# Variants of a minibinder against an HscB homolog

The target was the co-chaperone protein HscB homolog from Gammaproteobacteria.

Target sequence: MNLDGNFFELFDIPVSWQVSLKDIKNKQRSLQQQFHPDLFANCSNNEKRLAVERAAKINEAYRALSSPLSRAKHLLSIYGHDTNNENFVSSDTAFLMEQIEYREALDGLSNSPDPDHELERLRGKVELAYQELQKQFGDFLSTNHTNDALKTFSKMQFFSKLLDQVCLTEQKLEDL

Starting binder sequence: SSFIYRLVAMQARERQRWLRETLMQFWLDAIPGLEPDTRRAIVAELVRNLERAVARAARIIAAGGDPND

Folding the sequences together gives this model.
């Protein structure tokens, strides 16, 4: 296990957008068994501390690689891109108006004749758009179109948050 | 979509304030780690871009067209 590398190197898998979530989960399980605290119960305090740090690192890597947004962010970081202070969608007014329209539709669900049906319709549209962005991200990354991959990542951030708001709206409707 | 028609119908000062407030909150929710001065600059640019889109839509409507086409 390589603790000095990126999360793909930690799991000894290729650096790639396409991953097997089953393989990542199996790698996490195997590494956690290999570094089980009981194996270090009779070791020095420094070796016990290192075992805890490894276990935490394995879990961090699993979380980062298992979600599309966090995996994309990690890949861009490996390629030397800071995604925290960039806005690559500021000139895409059609995208931004679409985002505002989704927010407005969610906020107005209580005025719909059938709010549950309209919510599921909106969820379907948002999930499909998010899946298309994920495909575009992978394609741009694999063809070395890094600036387009960065723009796509920025859009993924907005759709990921929009899906969170769909879930929150669903909870509000269920509490009524 | 009826959204562009609503924007065209709003008074310009009211529309710009509403867009700024909406986009500021939207950006804060979507990218919470973004530096505040950077967020303000992005939102200001977006409001300018959306105002241009609204002006184009207003001209299309005045000519009898549909800006959603």

All structures and effects on binding were computed rather than measured, and reflect a structure prediction model's assessment of the interface.

(1) Changing binder Ala30 to Trp in helix 2 and Ile42 to His in helix 3 left predicted binding about the same, so the starting design remained the parent. Trp30 kept alanine's contact with target Phe158 and also reached Gln157, whereas His42 only grazed target Asn87, against which isoleucine had packed.

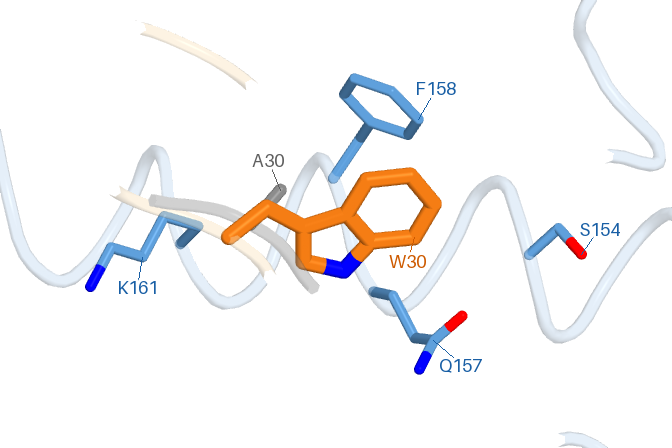
Ala30 to Trp, with the old side chain in gray, the new one in orange, and target Ser154, Gln157, Phe158 and Lys161 in blue. Each close-up shows one of several predicted models, with close polar atoms joined by dashes; the text goes by what most predictions agree on, which may be fewer bonds.

(2) Asn49 to Glu, in binder helix 3, had a neutral predicted effect and was not kept. Asparagine had hydrogen-bonded to the backbone of target Ser90 and rested against Thr93, while glutamate merely brushed Ser91 and Thr93. That hydrogen bond appeared dispensable.

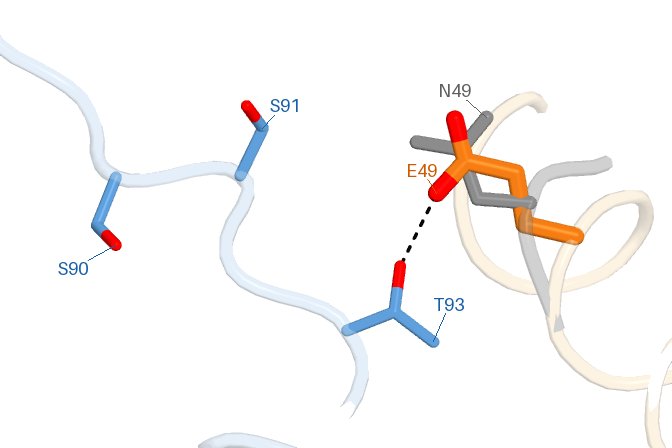
Asn49 to Glu beside target Ser90, Ser91 and Thr93.

(3) Trp27 to Leu, in helix 2, gave neither a predicted gain nor a loss, and the parent stood. The indole had touched target Asn87, Val89, Leu96 and Phe158, of which leucine reached only Phe158. New contacts from binder Asp29 to target Lys161 and binder Glu45 to target Ser90 may have compensated.

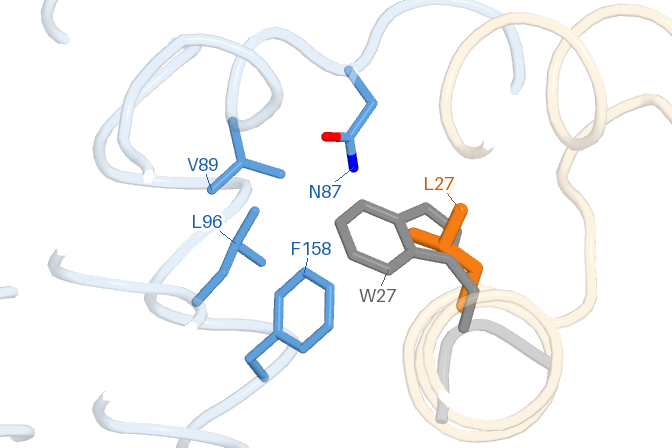
Trp27 to Leu with target Asn87, Val89, Leu96 and Phe158.

(4) The variant with Glu45 to Ile in helix 3 was a comparable predicted binder and was set aside. Glutamate had only skimmed target Ser90, and isoleucine found no stable partner, so the added hydrophobic surface apparently went unused.

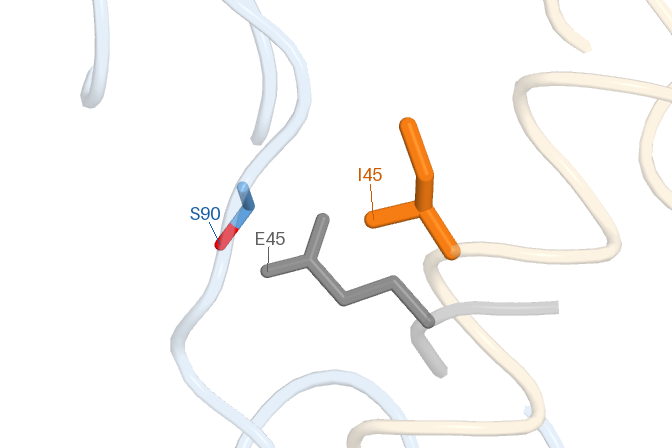
Glu45 to Ile near target Ser90.

(5) Arg6 to Ala, in helix 1, made little difference to predicted binding and was not adopted. The salt bridge to target Glu104 disappeared with nothing in its place. Solvent-exposed ion pairs often contribute little because water competes for both charges, which may have applied here.

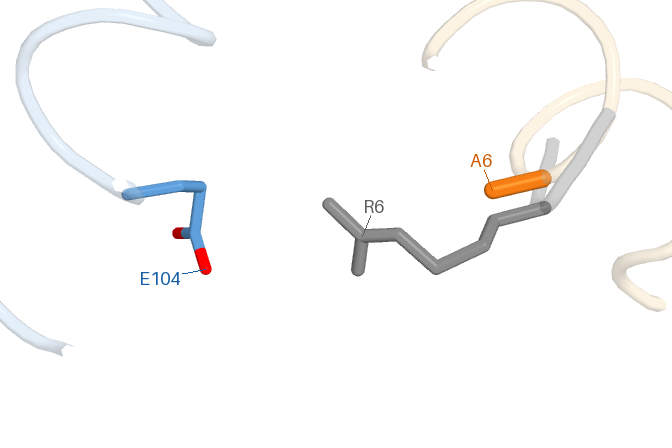
Arg6 to Ala opposite target Glu104.

(6) Combining Phe26 to Asp in helix 2, Leu34 to Ser in the following loop and Leu50 to Gln in helix 3 produced a poorer predicted binder, which was discarded. In the parent, Phe26 lay against target Gln99, Arg103 and Phe158, Leu34 against Asn85, and Leu50 against Thr93 and Met97. The variant could not be placed reliably on the target. Exchanging nonpolar packing for polar groups was a plausible cause, although no single change could be blamed.

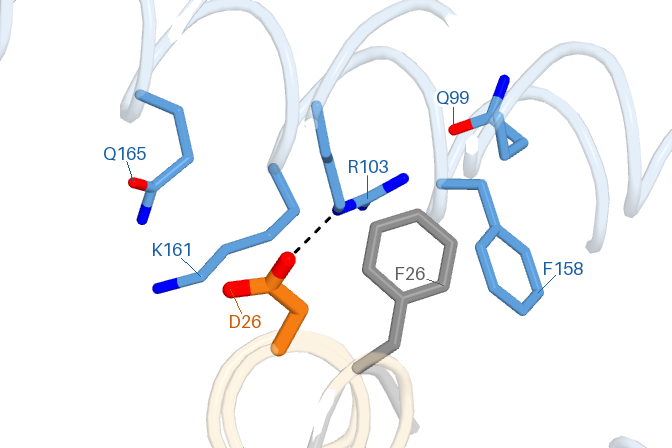
Phe26 to Asp with target residues including Gln99, Arg103 and Phe158.

(7) With Leu34 to Asp in the loop and Ile42 to Thr in helix 3, predicted binding held level and the parent was retained. Asp34 lost leucine's contact with target Asn85, and the smaller Thr42 scarcely reached target Asn87. Neither hydrophobic side chain seemed necessary beside this polar target loop.

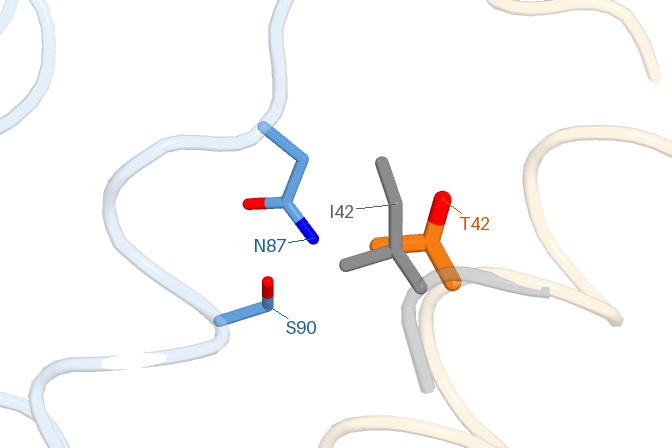
Ile42 to Thr beside target Asn87 and Ser90.

(8) The predicted effect of Arg6 to Lys in helix 1 with Leu23 to Ala in helix 2 was negligible, and neither was kept. Lysine preserved the charge but not the salt bridge to target Glu104, and alanine lost leucine's packing against target Ile100. The interface evidently tolerated a small side chain at binder position 23.

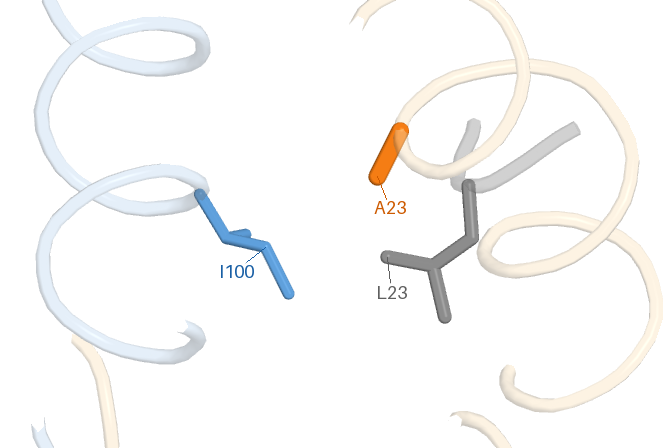
Leu23 to Ala near target Ile100, with the old binder superimposed on the new pose.

(9) Ile42 to Gln and Leu46 to Asp, both in helix 3, gave a large predicted gain, and this variant became the parent. Gln42 traded packing against target Asn87 for glancing contact with Val89 and Ser90. Asp46 stayed against target Leu96 but lacked leucine's packing with Ser90, and binder Trp27 lost contact with target Asn87 and Leu96. These contacts did not explain the gain, and neither change was tested alone.

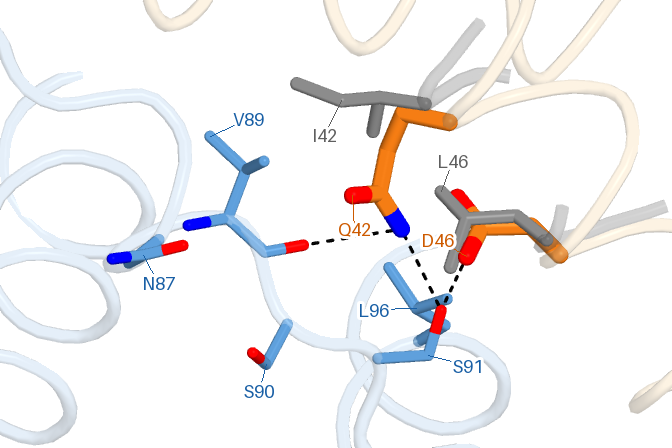
Leu46 to Asp and Ile42 to Gln with target Asn87, Val89, Ser90, Ser91 and Leu96.

(10) Leu23 to Arg with Asp29 to Ala, both in helix 2, caused a large predicted loss and was dropped. Leu23 had rested on target Ile100, while Asp29 lay loosely near target Arg103, Lys161 and Gln165. No dependable binding geometry emerged for the variant. Placing a charge against nonpolar Ile100, removing an acid near basic target residues, or both could have been responsible.

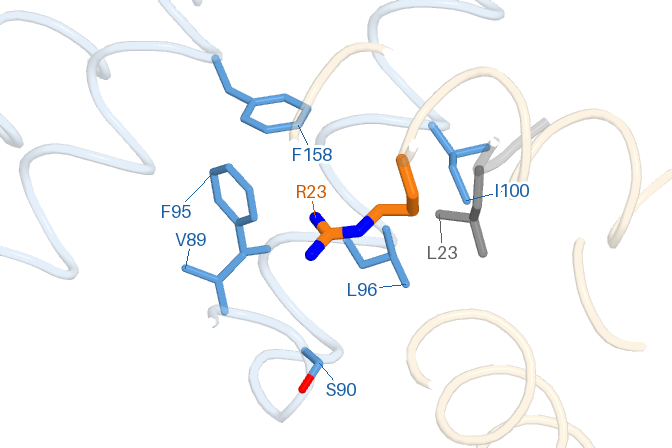
Leu23 to Arg with target residues including Leu96, Ile100 and Phe158.

(11) Phe26 to Leu, in helix 2, made a better predicted binder and was carried forward. Leucine retained the ring's contacts with target Gln99, Arg103 and Phe158 but gave up Leu96, while binder Ile4 replaced Leu7 against target Met97. A smaller side chain that remained hydrophobic may have fitted this site more comfortably.

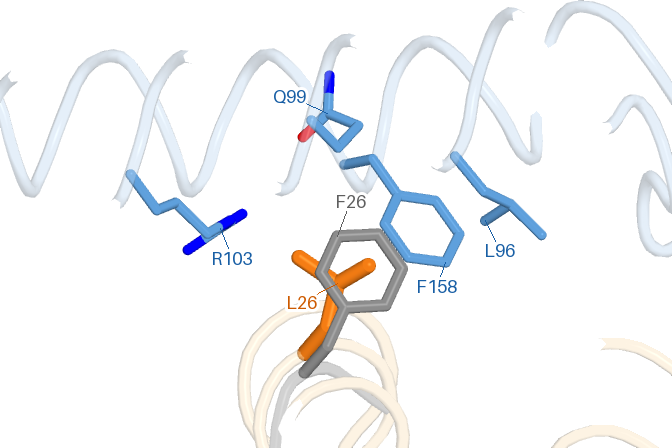
Phe26 to Leu among target Leu96, Gln99, Arg103 and Phe158.

(12) For Leu26 to Phe together with Asp29 to Trp in helix 2, the predicted effect was negative, and the parent stood. Phe26 regained target Leu96 but lost Arg103. Trp29 spread over target Arg103, Lys161 and Leu162, where aspartate had packed only against Lys161. Reversing the previous change could by itself have accounted for the loss, leaving the role of tryptophan uncertain.

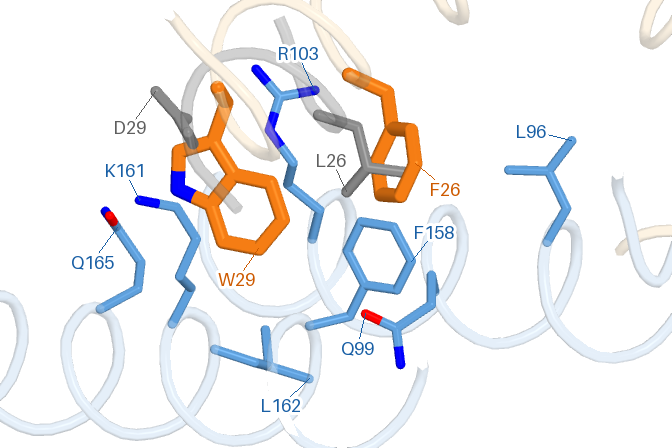
Leu26 to Phe and Asp29 to Trp with target residues including Leu96, Arg103, Lys161 and Leu162.

(13) Leu50 to Phe, in helix 3, brought a predicted gain and entered the parent. Phenylalanine kept leucine's contacts with target Thr93 and Met97 and extended to Leu96 and Ile100. The larger ring probably covered this hydrophobic face of the target helix more completely.

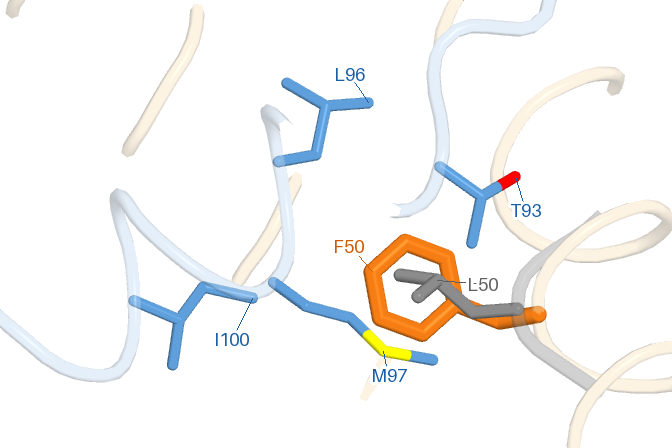
Leu50 to Phe against target Thr93, Leu96, Met97 and Ile100.

(14) Leu34 to Met in the loop, with Thr38 to Arg and Gln42 to Ile in helix 3, had a positive predicted effect, and all three were kept. Arg38 lay along target Asn85 and hydrogen-bonded to its backbone, whereas threonine had hardly reached that residue. Met34 preserved leucine's contact with target Asn84, and Ile42, like glutamine, made only marginal contact. Binder Trp27 also gained packing against target Ser90 and Leu96. Arginine's reach offered a plausible explanation, but its contribution was not isolated.

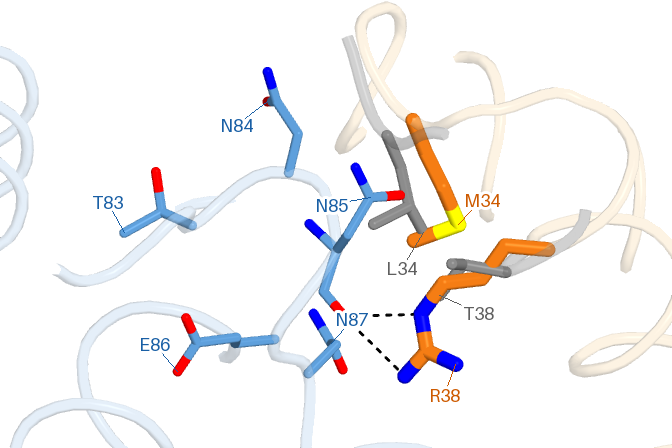
Leu34 to Met and Thr38 to Arg along target Thr83 through Asn87.

(15) Trp27 to Phe, in helix 2, yielded an equivalent predicted binder and was not retained. The smaller ring held target Val89, Leu96 and Phe158 but released Asn87 and Ser90, and binder Asp46 lost a hydrogen bond to target Ser90. As with leucine earlier, the full indole appeared unnecessary.

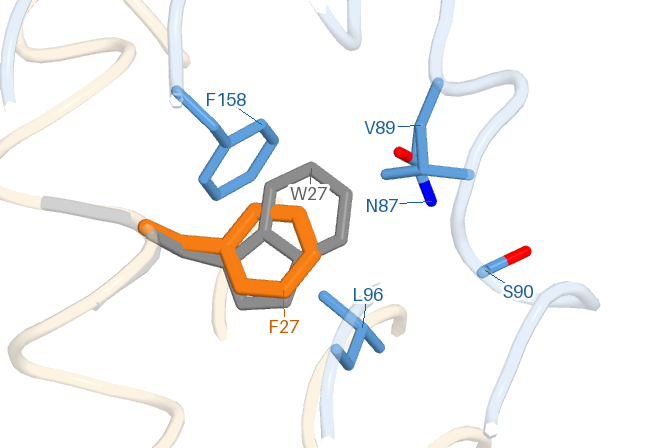
Trp27 to Phe with target Asn87, Val89, Ser90, Leu96 and Phe158.

(16) Trp18 to Ser, in helix 2, resulted in a predicted loss and was rejected. Tryptophan had only brushed target Ile100 and Glu104, and serine made no lasting contact. However, binder Phe3 lost its packing against target Ile100 and Glu101, and binder Arg6 switched its salt bridge from Glu104 to Glu101. The bulky ring may therefore have acted indirectly, by positioning helix 1.

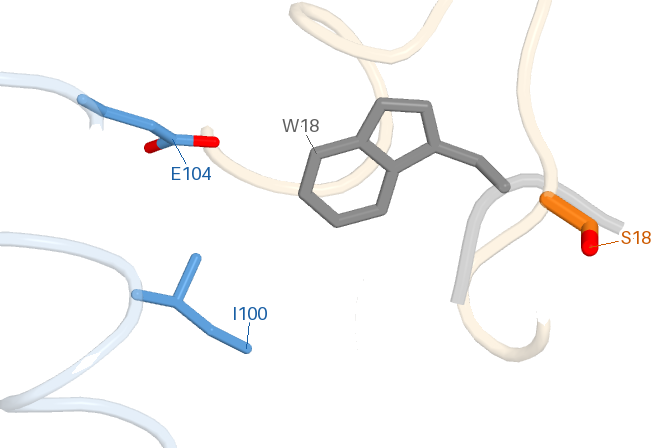
Trp18 to Ser near target Ile100 and Glu104.

Variant 14 was the best overall and a far better predicted binder than the starting design. It carried Phe26 to Leu, Leu34 to Met, Thr38 to Arg, Leu46 to Asp and Leu50 to Phe.

Final binder sequence: SSFIYRLVAMQARERQRWLRETLMQLWLDAIPGMEPDRRRAIVAEDVRNFERAVARAARIIAAGGDPND

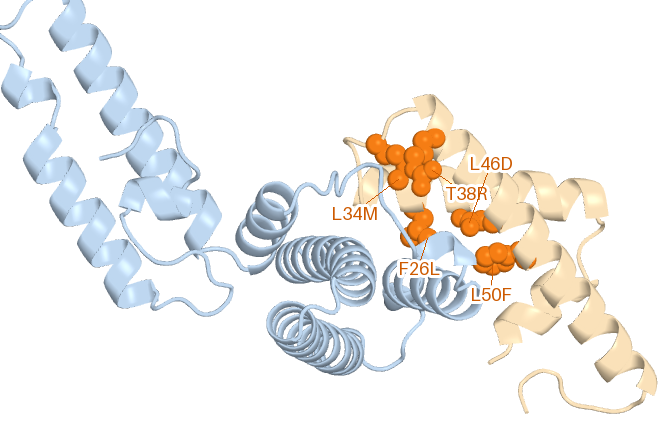
The final complex, with the target in pale blue, the binder in pale orange and side chains that differ from the start as orange spheres.

The predictions favored hydrophobic side chains sized to their sites: phenylalanine at binder position 50 over target Thr93, Leu96, Met97 and Ile100, and the smaller leucine at position 26 against Gln99, Arg103 and Phe158. Binder Phe3 and Trp27 extended this packing, although position 27 also accepted leucine or phenylalanine. At the polar edge, the favored design offered hydrogen bonds from Asp46 to target Ser90 and from Arg38 to the backbone of target Asn85, each residue having been introduced alongside other changes. Binder positions 6, 34, 42, 45 and 49 tolerated substitution. The predictions argued against shrinking Trp18 to serine, making positions 26, 34 and 50 polar together, or pairing arginine at 23 with alanine at 29.